Scientist: The target is the XisI protein from a Nostoc cyanobacterium, and the binder is a nanobody, numbered sequentially along its chain.

Target sequence: MDRVDRYRQNVRDFLENFAADDPEAQLIFDNERDRYLVMHNGWRGEYRIYGCAMQLDLIEGKVWIQHNSTEIFIDRELIGRGVAPQDIVLGFRSPSVRERLAAALLKDVGNKP

Starting nanobody: EVQLLESGGGLVQAGDSLRLSCAASGRKLKFYARGWFRQAPGKEREFVAAISYNGVNTYYADSVKGRFTISRDNAKNTVYLQMNSLKPEDTAIYYCAATRYAWFGYRDFGRTANYWGQGTQVTVSS

Backbone model:
């Protein structure tokens, strides 16, 4: 199993684990386009709970975290499953913010022993 | 169905310690942040403490910092609140809560909570 196939399996397994035993969590996987979603679909009394809980995409061999309305540290969960940290992209951040985060990480690494 | 049940409340003297427990039944709450709130007579419910789903981050109200410690045991599906150096102003009904929604600070936790317990009374006499 090559690296990208392992990432697809890790993403699906993570989302399936998150949604397990939760009737309000609905999985939507597009395996052809590498889009993996969990939806919130439920109620709190008269208040409607509906929307994307998480969306993870595989794009050019990397896992993109496109949306996260949960309290889950998705990057930490993916790393624990074997996704390399450099292969995780914070897709919910603008390109300029992602550039600043990448620059900050380079300065931090360059300043450490 | 998920149910949260608090236990460990009671009547104690100022300076004493108590440990509250909140057990979840129905299913595991592995991917939920867990927290404690309290409501004193005549007051609004206020945030006490919260712990992230993986236990890495903990948060405390200023009034309890240094005296209270939140912890969780995911194998037992239980969250704890260790309350040391109790004061009469800690007297309240203590509620546990759980949320899997993103939250920033205590207002969001209480607003987004998926589950609430029924509460346990803590009374601290002087």
């Amino acid at each position: 199993m090559d690296r990208v196939d392992r990432y697809r399996q890790n993403v699906r397994d993570f989302l399936e684990n998150f949604a397990a035993d939760d009737p309000e969590a609905q999985l939507i996987f597009d395996n052809e386009r590498d889009r993996y979603l969990v939806m919130h679909n439920g109620w709190r009394g008269e208040y409607r709970i509906y929307g994307c809980a998480m969306q993870l995409d595989l794009i050019e061999g990397k896992v993109w975290i496109q949306h996260n309305s949960t309290e889950i540290f998705i990057d930490r969960e993916l790393i624990g499953r074997g996704v390399a940290p450099q292969d995780i992209v914070l897709g919910f951040r603008s390109p300029s913010v992602r550039e600043r985060l990448a620059a900050a990480l380079l300065k931090d690494v360059g300043n450490k022993p | 169905e998920v149910q949260l049940l608090e236990s460990g409340g009671g009547l104690v003297q100022a300076g004493d310690s108590l440990r509250l427990s909140c057990a979840a039944s129905g299913r595991k709450l592995k991917f939920y942040a867990r927290g404690w709130f309290r409501q004193a007579p005549g007051k609004e419910r206020e945030f006490v403490a919260a712990i992230s789903y993986n236990g890495v981050n903990t948060y405390y109200a200023d009034s309890v910092k240094g005296r209270f410690t939140i912890s969780r045991d995911n194998a037992k599906n239980t969250v704890y609140l260790q309350m040391n150096s109790l004061k009469p102003e800690d007297t309240a009904i203590y509620y546990c809560a759980a949320t899997r929604y993103a939250w920033f600070g205590y207002r969001d936790f209480g607003r987004t909570a998926n589950y609430w317990g029924q509460g346990t009374q803590v009374t601290v006499s002087s």

What is the site like?

Colleague: The target's helices supply Phe14, Asn17, Phe18, Glu77 and Arg81, and its strands His40, Arg44 and Ile49. One loop carries the acidic Asp21, Asp22 and Glu24, and another runs from Ser69 to Phe73. The structures are computed, as is every verdict on whether binding rises, falls or holds; nothing is measured.

Scientist: Each design alters the best so far, the baseline. In CDR2, the binder's Tyr53 lies against the target's Glu71, Ile72, Phe73 and Glu77, hydrogen-bonding to all but Ile72. Does Y53N give a stronger predicted partner?

Colleague: No, a far weaker one is predicted. The design has no reliable pose, so its contacts are unknown. Asparagine probably lacks the reach and surface to replace the ring.

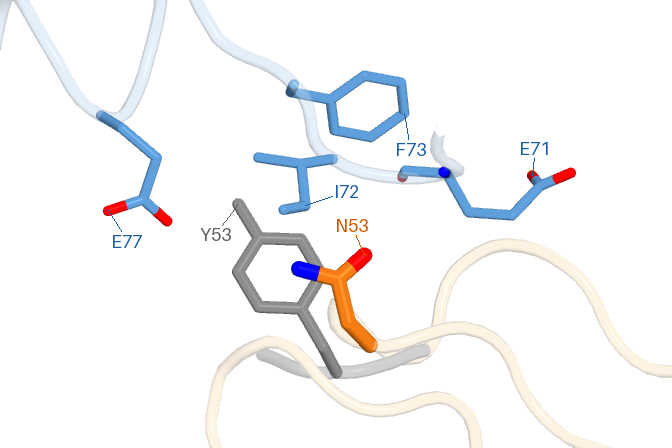
Y53N beside the target's Glu71, Ile72, Phe73 and Glu77, with the old side chain gray, the new one orange and target residues blue. These views use one predicted model apiece and draw its polar contacts as dashes; the text counts only contacts that most of the models share.

Scientist: I need at least the baseline's predicted binding. Our Phe31, in CDR1, rests on the target's Phe14, Asn17, Phe18 and Ile72. Does F31W clear that bar?

Colleague: Yes, the prediction surpasses it, so this becomes the baseline. Trp31 keeps the hydrophobic contacts, reaches Glu77 and hydrogen-bonds to Asn17, though our Arg27 loses its bond to the Asp21 backbone. The larger indole probably fills the patch better while offering an NH donor.

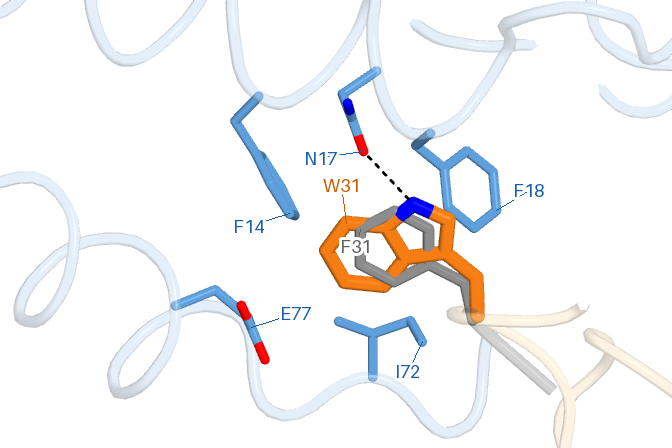
F31W with the target's Phe14, Asn17, Phe18, Ile72 and Glu77.

Scientist: In CDR3, our Arg100 contacts Phe18, hydrogen-bonds to its backbone and forms a salt bridge with Asp22. Does R100W improve predicted affinity?

Colleague: No, computed affinity is steady, and arginine stays. Trp100 gives up those polar links but lies against Phe18, His40, Ala53 and Thr70, with a backbone bond to Glu71. Added packing may offset the lost charge pair.

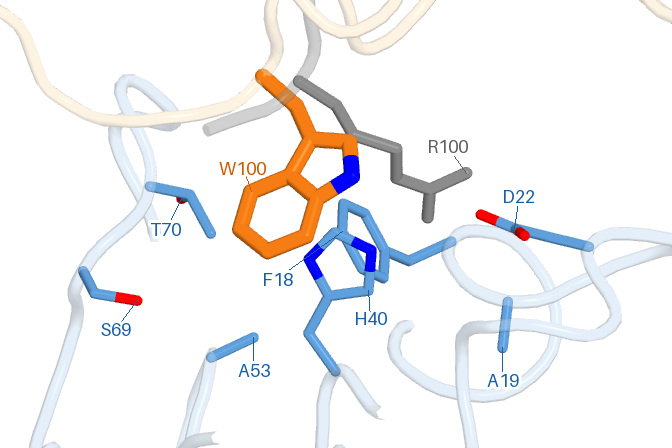
R100W with target residues including Phe18, Asp22, His40, Ala53 and Thr70.

Scientist: Our Arg27, in CDR1, leans on Asp21. Does R27K improve the modelled fit?

Colleague: No, predicted binding is unchanged, so we keep arginine. Lys27 only grazes Asp21 and Asp22. Either this contact matters little or retaining the positive charge suffices.

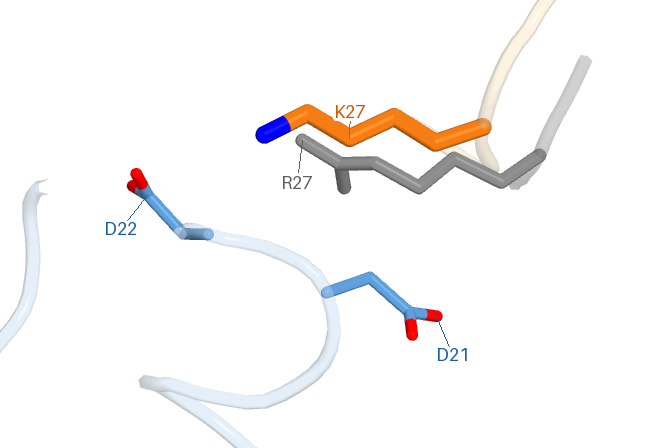
R27K near the target's Asp21 and Asp22.

Scientist: In CDR3, our Tyr101 hydrogen-bonds to Glu24 and touches His40 and Ile49, while our Arg111 meets the target's Tyr47. Should Y101H with R111S make the binder stick better?

Colleague: No, predicted binding stays roughly where it is, and neither is kept. His101 retains only His40, and Ser111 has no lasting contact. The lost interactions seem dispensable in this pairing.

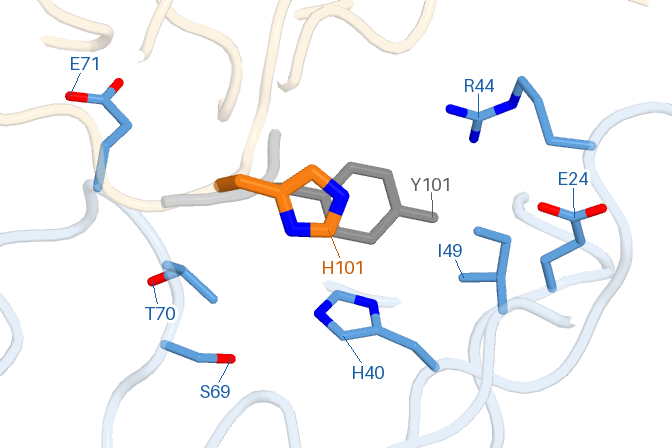
Y101H with target residues including Glu24, His40 and Ile49.

Scientist: Our Arg100 still engages Phe18 and Asp22, and our Asn114, in CDR3, just brushes Glu24 and Arg44. Does R100K with N114E enhance predicted binding?

Colleague: Yes, it enhances computed binding, and both enter the baseline. Lys100 preserves arginine's contacts, while Glu114 sits near the like charges of Asp22 and Glu24. Our Tyr101 trades Ile49 for Phe18, Ala53 and a hydrogen bond to Asp22, and our Tyr53 loses its backbone bond to Glu71. The Tyr101 shift may help, but neither replacement can be credited alone.

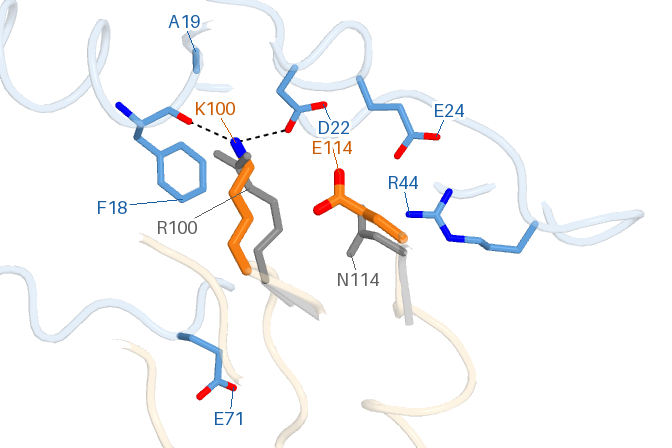
R100K and N114E with target residues including Phe18, Asp22, Glu24 and Arg44.

Scientist: Our Tyr53 still spans Glu71, Ile72, Phe73 and Glu77, hydrogen-bonding to Glu77 and the Phe73 backbone. Does Y53F give a stronger predicted partner?

Colleague: No, a weaker one is predicted, so tyrosine stays. Phe53 touches only Glu71 and Ile72, and both hydrogen bonds vanish. Alongside the asparagine result, this suggests the position needs a hydroxyl held out on a ring.

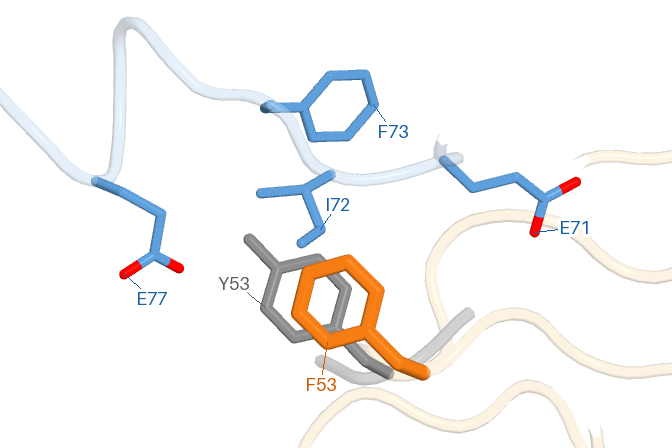
Y53F with the target's Glu71, Ile72, Phe73 and Glu77.

Scientist: Our Lys30, in CDR1, sits near the target's Arg81, also positive. Does K30Q at least equal the baseline in the predictions?

Colleague: Yes, it matches it, without displacing it. Gln30 removes the like-charge pairing and hydrogen-bonds to Asn17, so any repulsion is probably mild.

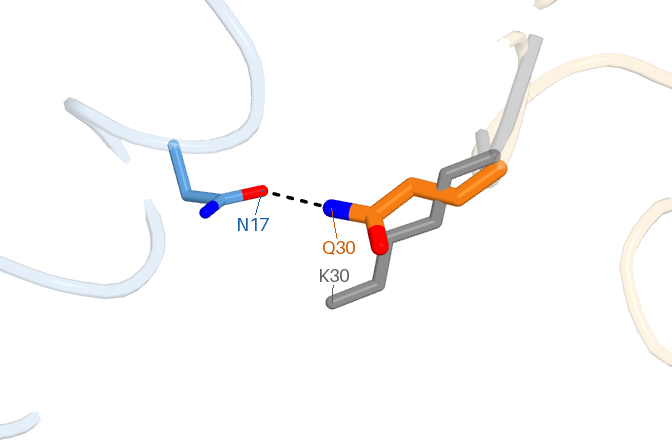
K30Q beside the target's Asn17.

Scientist: Our Glu114 lies close to the acidic Asp22 and Glu24. Does E114Q improve predicted affinity?

Colleague: Yes, computed affinity improves, making this the baseline. Gln114 hydrogen-bonds to both acids: a similarly sized amide likely turns repulsion into attraction. Our Arg27 regains the Asp21 backbone, and the backbones of our Ala102 and Phe104 bond to Glu71, as Ala102 lets go of Ser69 and Thr70.

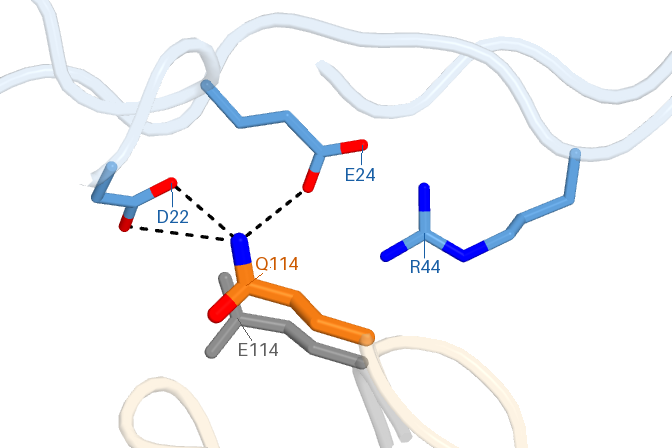
E114Q with the target's Asp22, Glu24 and Arg44.

Scientist: Our Gly105, in CDR3, has no persistent target contact. Does G105T improve the modelled fit?

Colleague: No, predicted binding is unchanged, and glycine stays. Thr105 makes no lasting contact either. Our Tyr101 swaps Phe18, Asp22 and Ala53 for Glu24 and Ile49, apparently an even exchange here.

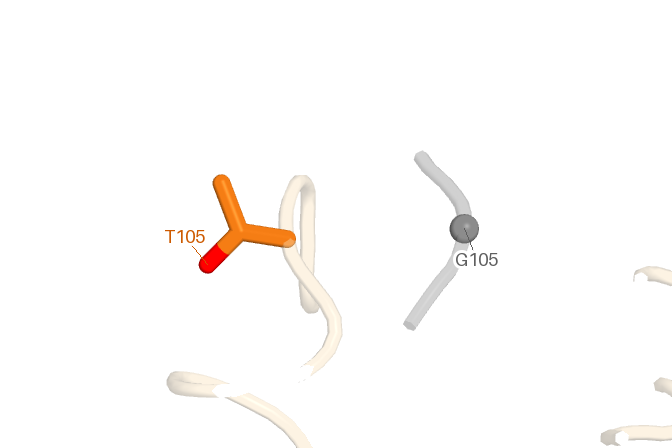
G105T, with the old binder laid onto the new pose and no target residue close enough to draw.

Scientist: Our Tyr101 touches Phe18, His40 and Ala53 and hydrogen-bonds to Asp22. The backbone of our Ala113, also in CDR3, bonds to Arg44. Should Y101S with A113Y stick better?

Colleague: No, predicted binding is worse, so both are dropped. Ser101 keeps only His40, and Tyr113 hardly reaches Arg44. Our Ala102 and Phe104 lose Glu71, and new contacts from our Trp103 and Tyr106 apparently don't compensate. Losing the ring at 101 or crowding 113 could be responsible.

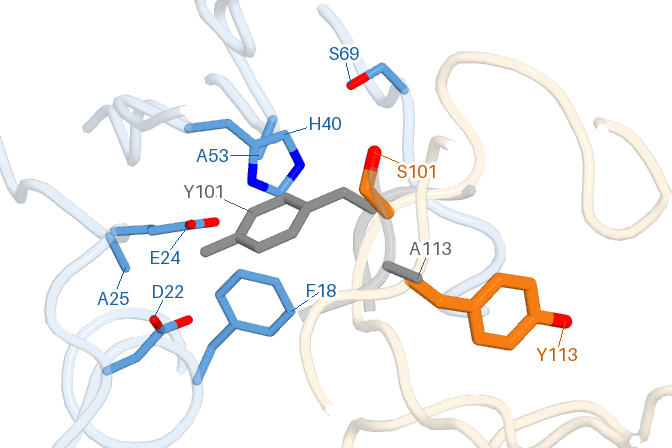
Y101S and A113Y with target residues including Phe18, Asp22, His40 and Ala53.

Scientist: Our Lys30 remains near Arg81, and our Gly105 has no regular partner. Does K30N with G105K enhance predicted binding?

Colleague: No, computed binding is unaltered, and the baseline stands. Neither new side chain holds on to the target. As with the earlier replacements there, both positions seem peripheral.

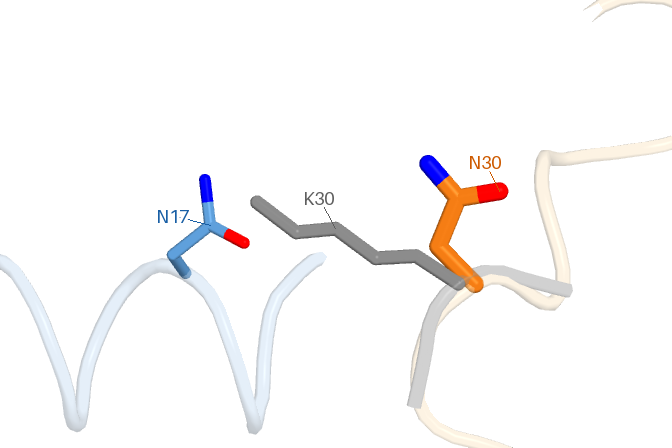
K30N near the target's Asn17.

Scientist: Our Ala33, in CDR1, makes no stable contact in this baseline. Does A33S give a stronger predicted partner?

Colleague: No, an equivalent one is predicted, so alanine stays. Ser33 skims Glu71, and our Ala102 loses its backbone bond to that residue. The added hydroxyl seems to find little to do.

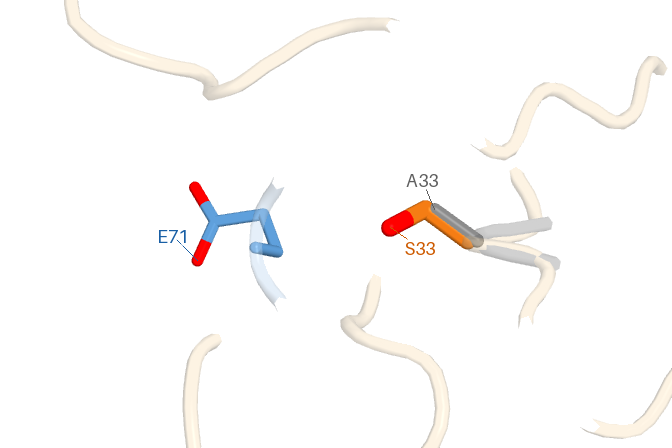
A33S beside the target's Glu71.

Scientist: Our Trp31 covers Phe14, Asn17, Phe18, Ile72 and Glu77, hydrogen-bonding to Asn17's side chain and backbone. Does W31Y at least hold the baseline's predicted binding?

Colleague: No, the prediction falls far short. Tyr31 keeps the other packing but loses Glu77 and the Asn17 hydrogen bonds, and our Ala102 and Phe104 release Glu71. A phenol apparently cannot reproduce the indole's shape and donor position.

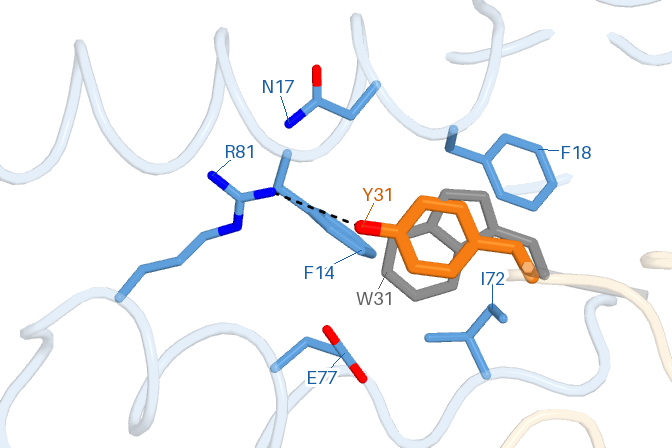
W31Y with the target's Phe14, Asn17, Phe18, Ile72, Glu77 and Arg81.

Scientist: Starting from those same Trp31 contacts, does the reversal W31F improve predicted affinity?

Colleague: No, computed affinity drops, and tryptophan stays. Phe31 likewise misses Glu77 and the Asn17 hydrogen bonds, which supports a role for the indole. The contacts don't explain why tyrosine fares worse still.

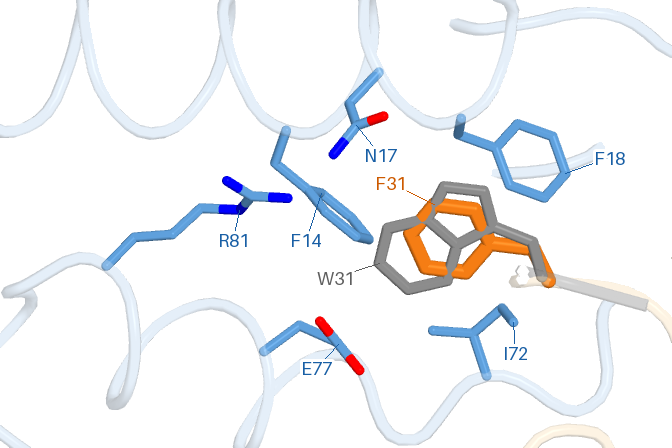
W31F with the target's Phe14, Asn17, Phe18, Ile72, Glu77 and Arg81.

Scientist: Our Tyr32, in CDR1, grazes Asp22, and the backbone of our Phe104, in CDR3, bonds to Glu71. Does Y32H with F104V improve the modelled fit?

Colleague: No, predicted binding worsens greatly, so neither is kept. Neither new residue maintains a target contact, while our Ala102 loses Glu71 and our Thr112 loses His40. One or both original rings may support the binding loops' shape.

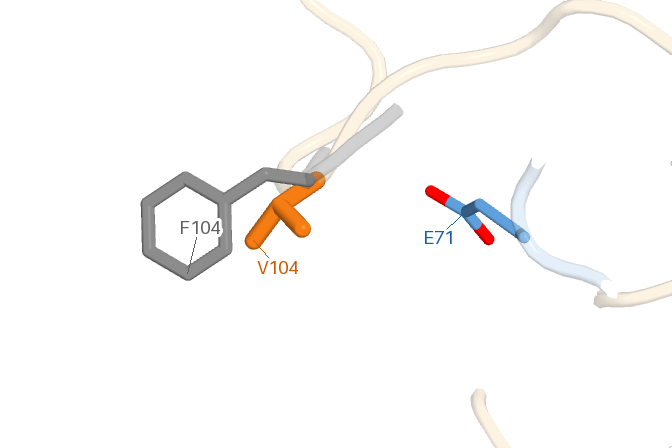
F104V beside the target's Glu71.

Scientist: Our Tyr32 still brushes Asp22, and our Arg111 lightly touches Arg44 and Ile49. Should Y32H with R111W stick better?

Colleague: No, predicted binding is worse, and the baseline stands. Trp111 lies against Arg44 and Tyr47 and bonds to Arg44 through its backbone, but His32 has no firm contact, and the Ala102, Phe104 and Thr112 contacts again disappear. Y32H, shared with the previous design, is a suspect, though it is never tested alone.

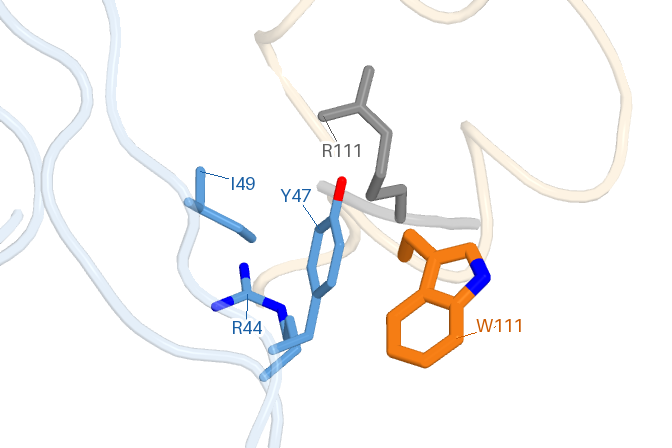
R111W with the target's Arg44, Tyr47 and Ile49.

Scientist: Which design is best overall?

Colleague: The one carrying F31W, R100K and N114Q, the last reached by way of glutamate. It is predicted to bind far better than the start, with a confidently modelled interface.

Final nanobody: EVQLLESGGGLVQAGDSLRLSCAASGRKLKWYARGWFRQAPGKEREFVAAISYNGVNTYYADSVKGRFTISRDNAKNTVYLQMNSLKPEDTAIYYCAATKYAWFGYRDFGRTAQYWGQGTQVTVSS

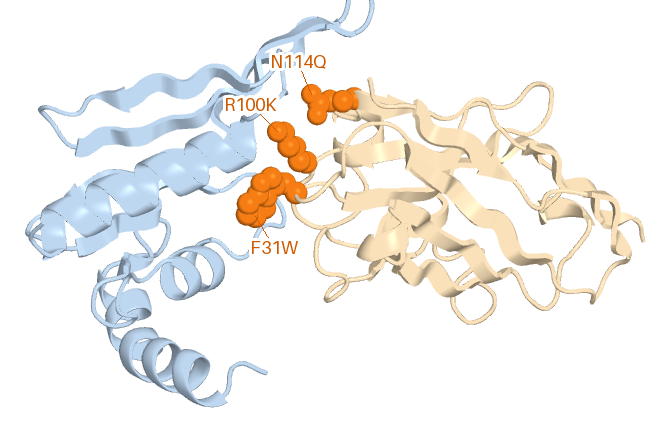
The whole final complex, with the target pale blue, the binder pale orange and side chains that differ from the start as orange spheres.

Scientist: What does this target want from a binder?

Colleague: The predictions favor two aromatic anchors that also hydrogen-bond. Tryptophan at binder position 31 covers the target's Phe14, Phe18 and Ile72 and bonds to Asn17. Tyrosine at 53 engages Glu77 and the Phe73 backbone.

In CDR3, they favor a neutral amide at 114, facing Asp22 and Glu24. Lysine at 100 pairs with Asp22, though tryptophan's match with arginine suggests packing can substitute for charge. Tyr101 lies against His40, and the backbone at 102 and 104 holds Glu71. Positions 27, 30, 33 and 105 tolerate the replacements tried, without predicted gain.

The predictions argue against smaller rings at 31, losing the hydroxyl or ring at 53, and an acid at 114. They also suggest caution in replacing Tyr32, Phe104 or Ala113, or shrinking Tyr101 to serine, although that evidence comes only from paired replacements.